# Side-chain swaps in a nanobody against a YCII-related protein

The target is a YCII-related domain-containing protein from Rhodobacterales: MYFILLTFAAQKDRLAEYLDGHKAWLQQGFEDGVFLAAGSMTDGEGGAILAVGESEGDLFARVAQDPFVTGGVVEPEIIGVAPTMMDPRLDFLRGGE

The starting binder is a nanobody: EVQLVESGGGVVQPGGSLRLSCAASGFTFSDYTMYWYRQAAGIERELIASINRVGFGLYVKSVKGRFTISRDNSENTMYLQMNSLRAEDTGLYYCATKLDIKDPSPIFSHWGQGTLVTVSS

Computed backbone of the complex, before any changes:
């Protein structure tokens, strides 16, 4: 499972220019079964995505094509986590990819 | 016609260096993110680095700190400086771009022919 951090970067003032493309990119990730959740950081420093269902290499290639990343609005960080404890409400992550 | 032409591949010993080039034509080079992929024998292509229109580079963990991506928009050329080369860096190296930036699919629209890098002792 992966946490994707999208931290605002040097071109964040151009957010509106890339916003529609970014939303379409997010929707494709949900449609592909890769993204499980996405949202804005509550401190306003950017956004985050919870991802499963593909390798780190494929996820890196997907993230590199985010219009916010290509436009310099955000800088991505991909954090891989091998879960050792999980709430029962997330049991579908144990083997159903 | 859009064209991407890689060059600079060759044979080098482990620990050596190479600089790859990707010459681009047929589009406004400075408007687009450029990508380096590599392909080892029997394996699918993998993205290893990208550089956005403002010159910010991204790298996979396996090359970060060893490879440096750059671009010269006046020459319509992207570069990959590869240092501290290892046997696992052997493969065909491709440049790529996606001209339809509003298409959310992960499918790239244009690829080069590839340049071979061989790292052997």
């Amino acid at each position: 499972m992966y946490f994707i951090l999208l931290t605002f970067a040097a071109q964040k003032d151009r957010l509106a220019e890339y916003l529609d493309g970014h939303k379409a990119w997010l929707q494709q990730g949900f449609e592909d079964g890769v993204f499980l959740a996405a949202g804005s950081m509550t401190d306003g420093e950017g956004g985050a995505i919870l991802a499963v269902g593909e390798s780190e290499g494929d996820l890196f290639a997907r993230v590199a094509q985010d219009p916010f990343v290509t436009g310099g609005v955000v800088e991505p960080e991909i954090i891989g986590v091998a879960p050792t404890m999980m709430d029962p409400r997330l049991d579908f992550l144990r083997g159903g990819e | 016609e859009v064209q991407l032409v890689e060059s600079g591949g060759g044979v080098v010993q482990p620990g050596g260096s190479l600089r790859l080039s990707c010459a681009a034509s047929g589009f406004t080079f400075s408007d687009y993110t450029m990508y380096w992929y590599r392909q080892a024998a029997g394996i699918e292509r993998e993205l290893i680095a990208s550089i956005n229109r403002v010159g910010f580079g991204l790298y996979v963990k396996s090359v970060k700190g060893r490879f440096t991506i750059s671009r010269d928009n006046s020459e319509n050329t992207m570069y990959l400086q590869m240092n501290s080369l290892r046997a696992e860096d052997t493969g065909l190296y491709y440049c790529a771009t996606k001209l339809d930036i509003k298409d959310p699919s992960p499918i790239f629209s244009h690829w080069g022919q590839g340049t071979l890098v061989t790292v052997s002792s």

The site is largely helical. The binder's CDR1 and CDR3 meet target Ala64, Gln65 and Thr70, with CDR3 extending to Ala24 and Gln28. CDR2 reaches target Gln11, Val69, Glu75 and Pro76, while the framework covers target Glu56, Phe60 and Ala61. Numbering runs sequentially along each chain and follows no antibody scheme.

All structures are computed, and each outcome comes from comparing predicted interfaces rather than from measurement.

## R53S + P104S + P106H

In the starting binder, Arg53 lies near target Arg14, Pro104 rests against target Ala24 and Gln28, and the Pro106 backbone hydrogen-bonds to target Gln65. With these swaps, predicted binding is much weaker. No reliable pose emerges, so contacts cannot identify the cause.

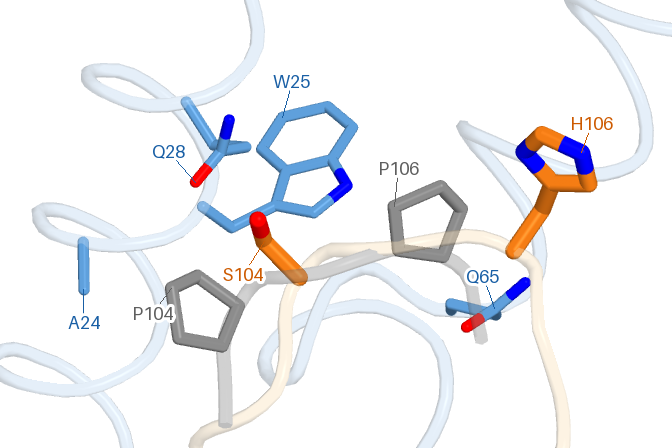
P104S and P106H overlaid on the earlier pose near target Ala24, Trp25, Gln28 and Gln65, with old side chains gray, new ones orange and target residues blue. In every panel, a dashed line is a polar contact in that particular model; only those that persist from model to model count as bonds in the text.

## T33I + F56L + L58A

Binder Thr33 touches target Thr70, Phe56 meets target Glu75, and Leu58 lies against target Phe60, Ala64 and Pro76. This variant is predicted to bind far more weakly. Its placement is uncertain, though shortening Leu58 plausibly uncovers a hydrophobic patch.

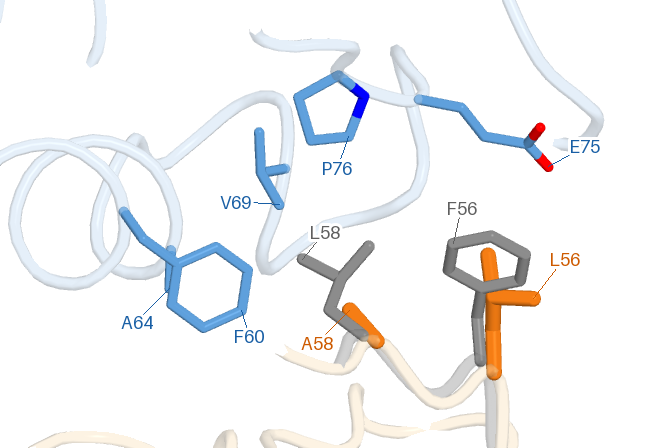
L58A and F56L overlaid on the earlier pose, with target Phe60, Ala64, Glu75 and Pro76.

## T33N

Here only CDR1 Thr33, which contacts target Thr70, changes. Predicted binding weakens sharply. There is no dependable pose, but a longer, more polar amide may fit poorly at this close contact.

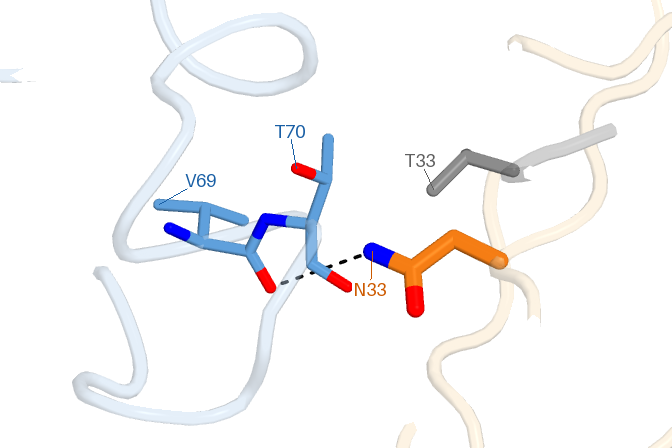
T33N beside target Val69 and Thr70.

## Y35F + N52V + K98L

Binder Tyr35 contacts target Ala64 and Gln65, Asn52 hydrogen-bonds to the target Val69 backbone, and Lys98 grazes target Gln65. The result is much weaker predicted binding. The variant cannot be placed with confidence, and losing the Asn52 amide is one possible cause.

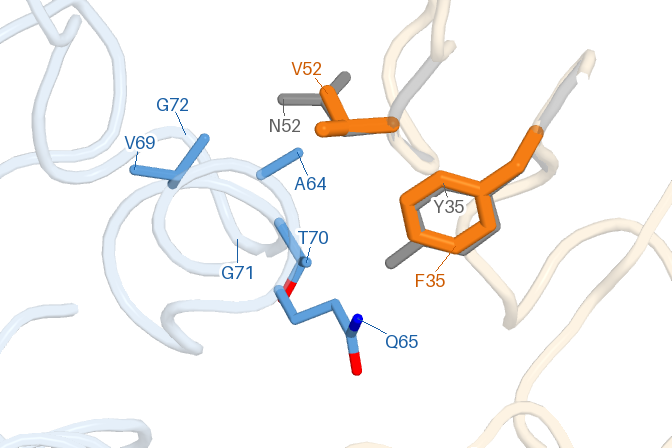
N52V and Y35F overlaid on the earlier pose, with target Ala64, Gln65, Val69 and Thr70.

## R53W + Y59M + P104V

Binder Arg53 neighbours target Arg14, Tyr59 brushes target Phe60, and Pro104 contacts target Ala24 and Gln28. Predicted binding is far weaker than at the start. Without a trustworthy pose, the effects of added bulk and a lost loop proline cannot be separated.

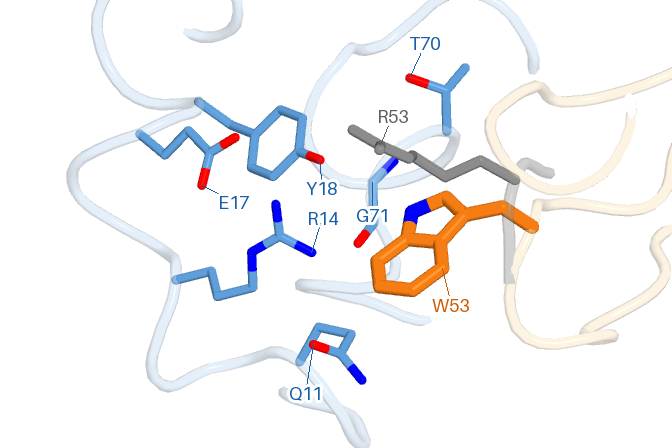
R53W near target Arg14, Tyr18, Thr70 and Gly71.

## R53I

This single CDR2 swap replaces the arginine beside target Arg14. Predicted binding becomes much stronger, and the variant is now the current lead. Ile53 packs against target Gly71, binder Thr33 gains a hydrogen bond to the target Thr70 backbone, and binder Ile101 reaches target Tyr18. Replacing a repelled positive charge with a compact hydrophobic group probably lets the loops settle closer.

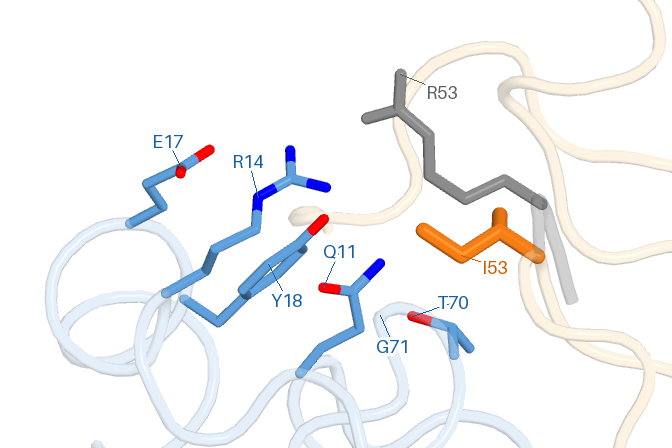
R53I near target Arg14, Tyr18, Thr70 and Gly71.

## F56K + K102Y + F108P

Binder Phe56 contacts target Glu75, and Phe108 contacts target Gln65. Binder Lys102 forms a salt bridge with target Glu17 and touches Tyr18. Together the swaps strengthen predicted binding, and all are carried forward.

Lys56 and Pro108 keep the same partners, while Tyr102 lies on target Asp20 and Gly21, where glycine may leave room for a ring. Binder Ile53 gains a backbone hydrogen bond with target Thr70, although some CDR3 contacts disappear. No single swap can be credited.

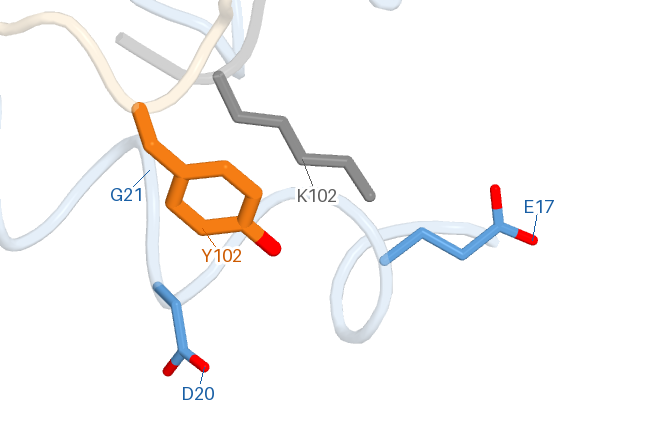
K102Y with target Glu17, Asp20 and Gly21, the old binder overlaid on the new pose.

## L58M + I101M + I107L

Binder Leu58 now contacts target Phe60 and Pro76, Ile101 contacts target Tyr18 and Pro67, and the Ile107 backbone bonds to target Gln65. Predicted binding is essentially unchanged, so the current lead stays. Met58 adds target Ala64 and Met101 adds target Gly21, but Leu107 loses the hydrogen bond. The gains and the loss may cancel.

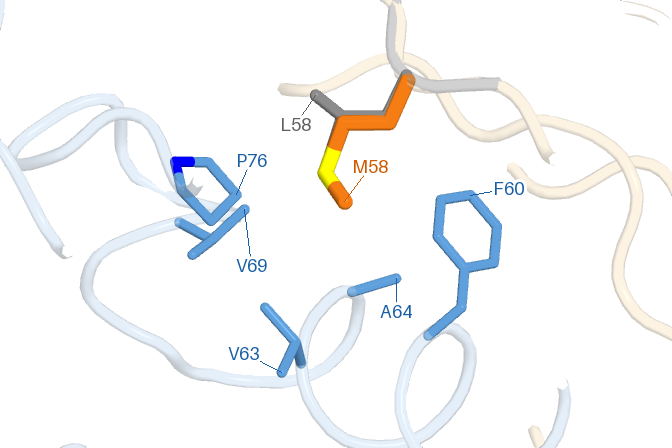
L58M among target Phe60, Val63, Ala64, Val69 and Pro76.

## S105P

CDR3 Ser105 makes only glancing contact with target Gln65. Proline here weakens predicted binding. The local contact is similar, but binder Lys98 loses its hydrogen bond to Gln65 and binder Ile101 leaves target Tyr18. Proline's restricted backbone probably reshapes the loop.

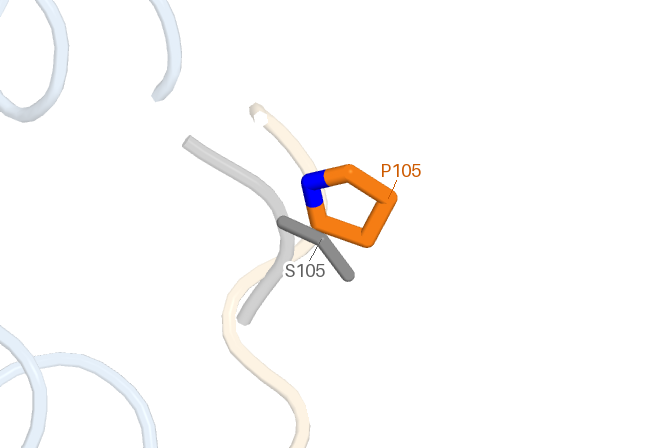
S105P, with no target residue near enough to be drawn.

## T33A + K98H + I107G

Binder Thr33 hydrogen-bonds to the target Thr70 backbone, while binder Lys98 and the Ile107 backbone bond to target Gln65. Predicted binding is stronger, making this variant the current lead.

Ala33 gives up its hydrogen bond but still touches Thr70. His98 both bonds to and packs against Gln65, and Gly107 keeps its backbone bond. Binder Ser105 takes over from Pro106 as another backbone partner of Gln65. A better fit around this glutamine may explain the joint gain.

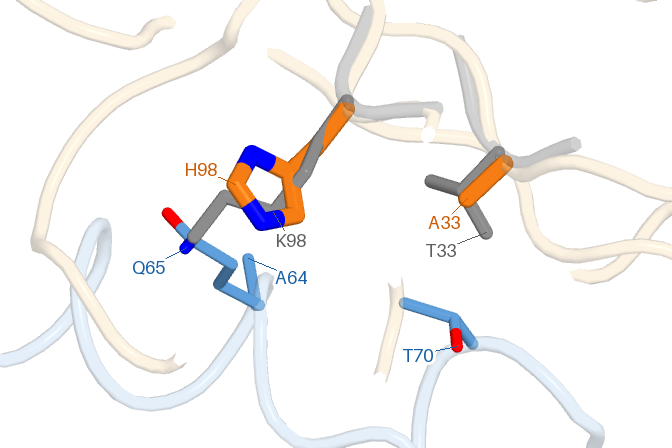
T33A and K98H with target Ala64, Gln65 and Thr70.

## A33T + S50R + N52W

Binder Ala33 touches target Thr70, Ser50 skims target Ala64, and Asn52 bonds to the target Val69 backbone. Much weaker predicted binding follows, with no credible pose. Because earlier leads accommodate Thr33, the two bulky CDR2 side chains are the likelier cause.

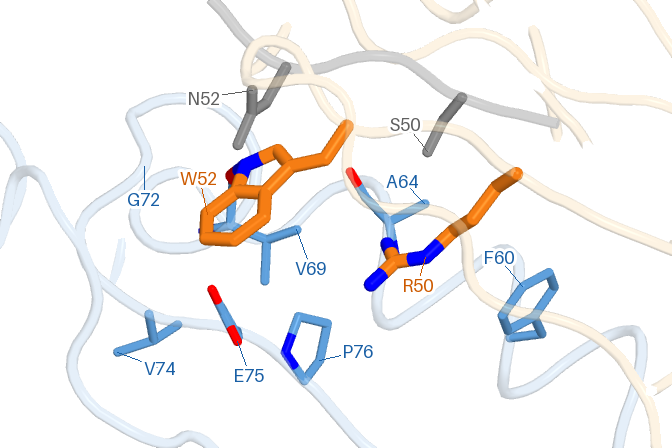
N52W and S50R near target Phe60, Ala64, Val69 and Glu75.

## K56Y + L58F + S105T

Binder Lys56 meets target Glu75, Leu58 covers target Phe60 and Pro76, and the Ser105 backbone bonds to target Gln65. Predicted binding holds about level, and the swaps are not kept. Those contacts persist, and Phe58 also reaches target Val63, Ala64 and Ile78. Broader coverage of this patch brings no evident benefit in this combination.

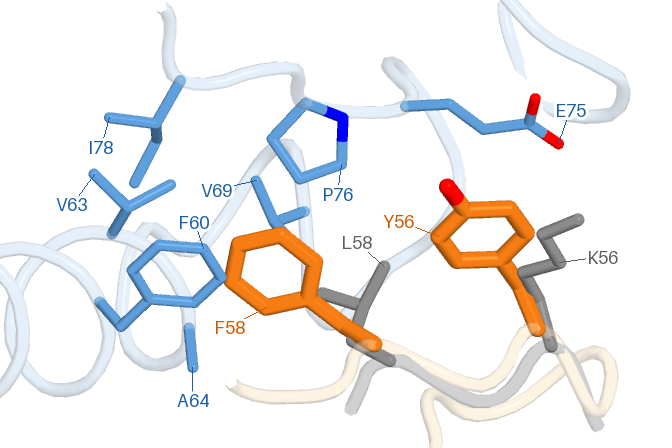
L58F and K56Y with target Phe60, Val63, Ala64, Glu75, Pro76 and Ile78.

## L58F + I101T + P108H

Binder Leu58 sits on target Phe60 and Pro76, Ile101 on target Tyr18 and Pro67, and Pro108 just reaches target Gln65. The variant's predicted binding is weaker. Phe58 still packs, but Thr101 and His108 make no lasting contact, and binder Asn52 loses its bond to target Val69. Since the preceding variant tolerates Phe58, the CDR3 swaps seem more likely responsible.

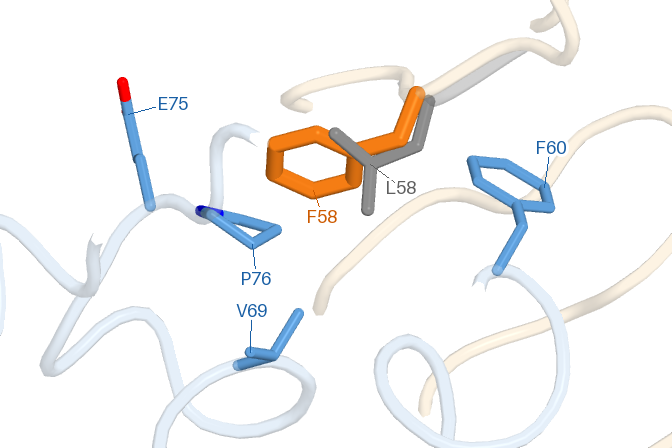
L58F with target Phe60, Val69, Glu75 and Pro76.

## I53N + L58W + Y59W

In CDR2, Ile53 contacts target Thr70 and Gly71, Leu58 contacts target Phe60 and Pro76, and Tyr59 grazes that same phenylalanine. Predicted binding weakens. Asn53 adds a hydrogen bond to target Tyr18 and Trp58 spreads across the hydrophobic patch, yet binder Asn52 releases target Val69. The new side chains may displace the loop.

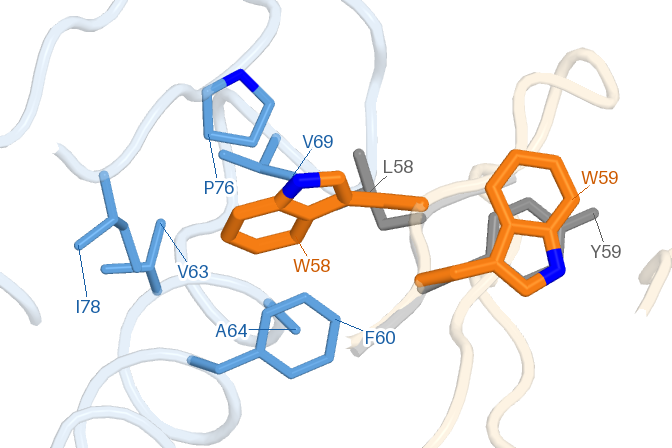
L58W and Y59W with target Phe60, Val63, Ala64, Pro76 and Ile78.

## Y35M + H98Q + S105Y

Binder Tyr35 hydrogen-bonds to the target Ala64 backbone, while binder His98 and Ser105 bond to target Gln65. Binding is predicted to be weaker than in the current lead. All three replacements make only marginal contact, and binder Asn52 and Gly107 also lose their hydrogen bonds. Disruption of this polar network is the likely reason.

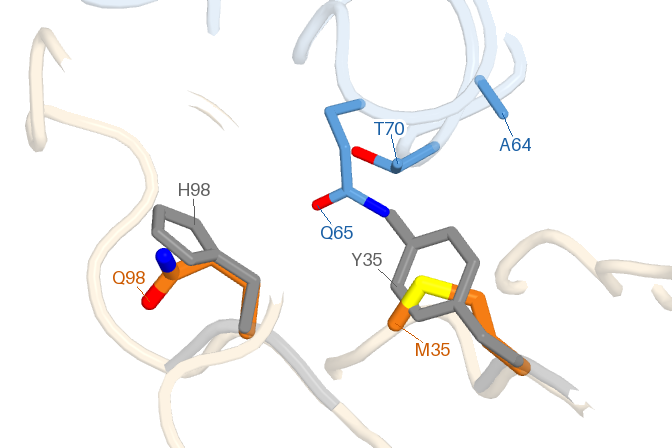
Y35M and H98Q with target Ala64, Gln65 and Thr70.

## K56R + H98N + P106G

Binder Lys56 contacts target Glu75, His98 engages target Gln65, and Pro106 lightly touches target Asp32, Arg62 and Gln65. These swaps give weaker predicted binding. Arg56 forms a salt bridge with Glu75 and Asn98 keeps the hydrogen bond, but Gly106 makes no stable contact. Binder Ile101 leaves target Tyr18 and Pro67, and binder Pro104 leaves target Ala24. A looser CDR3 may outweigh the new charge pair.

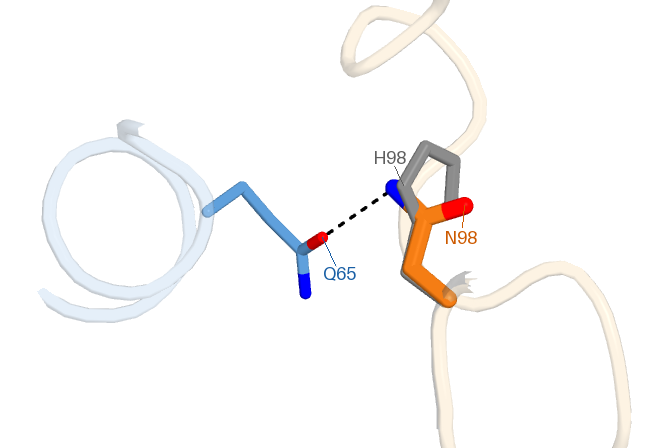
H98N beside target Gln65.

## I53L + I101H + P106Y

Binder Ile53 contacts target Thr70 and Gly71, Ile101 rests on target Tyr18 and Pro67, and Pro106 lies at the fringe of the interface. Predicted binding is much weaker. Leu53 preserves its contacts, but His101 only brushes target Pro67 and Tyr106 only brushes target Gln65. Binder His98 also loses its hold on Gln65, which suggests that the damage lies in CDR3.

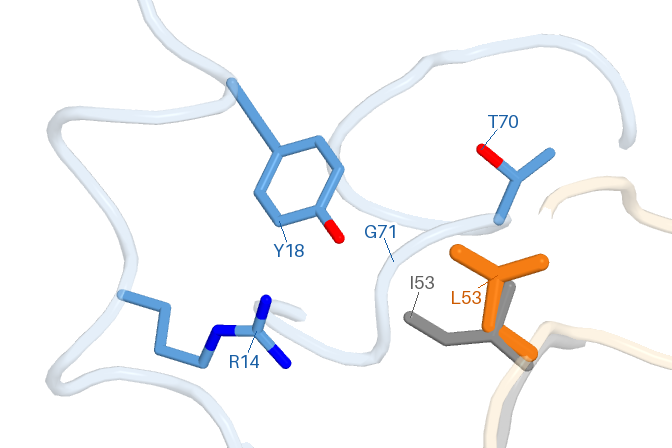
I53L with target Arg14, Tyr18, Thr70 and Gly71.

## T33A + R53I + F56K + K98H + K102Y + I107G + F108P

The best design overall carries these swaps. Its modelled interface is confident, and its predicted binding is much stronger than that of the starting nanobody.

Its sequence is: EVQLVESGGGVVQPGGSLRLSCAASGFTFSDYAMYWYRQAAGIERELIASINIVGKGLYVKSVKGRFTISRDNSENTMYLQMNSLRAEDTGLYYCATHLDIYDPSPGPSHWGQGTLVTVSS

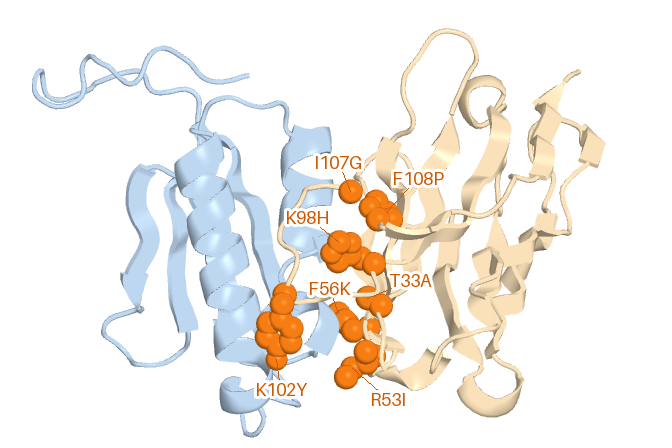
The final complex, with the target pale blue, the binder pale orange and side chains that differ from the start as orange spheres.

## What the target wants from a binder

The predictions favor a compact hydrophobic residue at binder position 53, beside target Gly71, over a positive charge near target Arg14. R53I is the only gain traced to a single swap. They also favor a small side chain at position 33, facing target Thr70.

The remaining preferences are inferred mostly from combined swaps. Binder Asn52 and Tyr35 supply hydrogen bonds to the target backbone, while binder His98 and the backbones of Ser105 and Gly107 hold target Gln65. Hydrophobic residues suit position 58, over target Phe60 and Pro76, and position 101, against target Tyr18 and Pro67, although alternatives with more contacts show no advantage. Binder Tyr102 and Pro104 cover the helical surface from target Asp20 to Gln28. Framework Leu47, Val60 and Lys61 also contact the target but are never varied.

The predictions disfavor asparagine at binder position 33 and proline at 105. Less certainly, they argue against replacing Asn52, shortening Leu58, making position 101 polar, or removing the prolines at 104 and 106.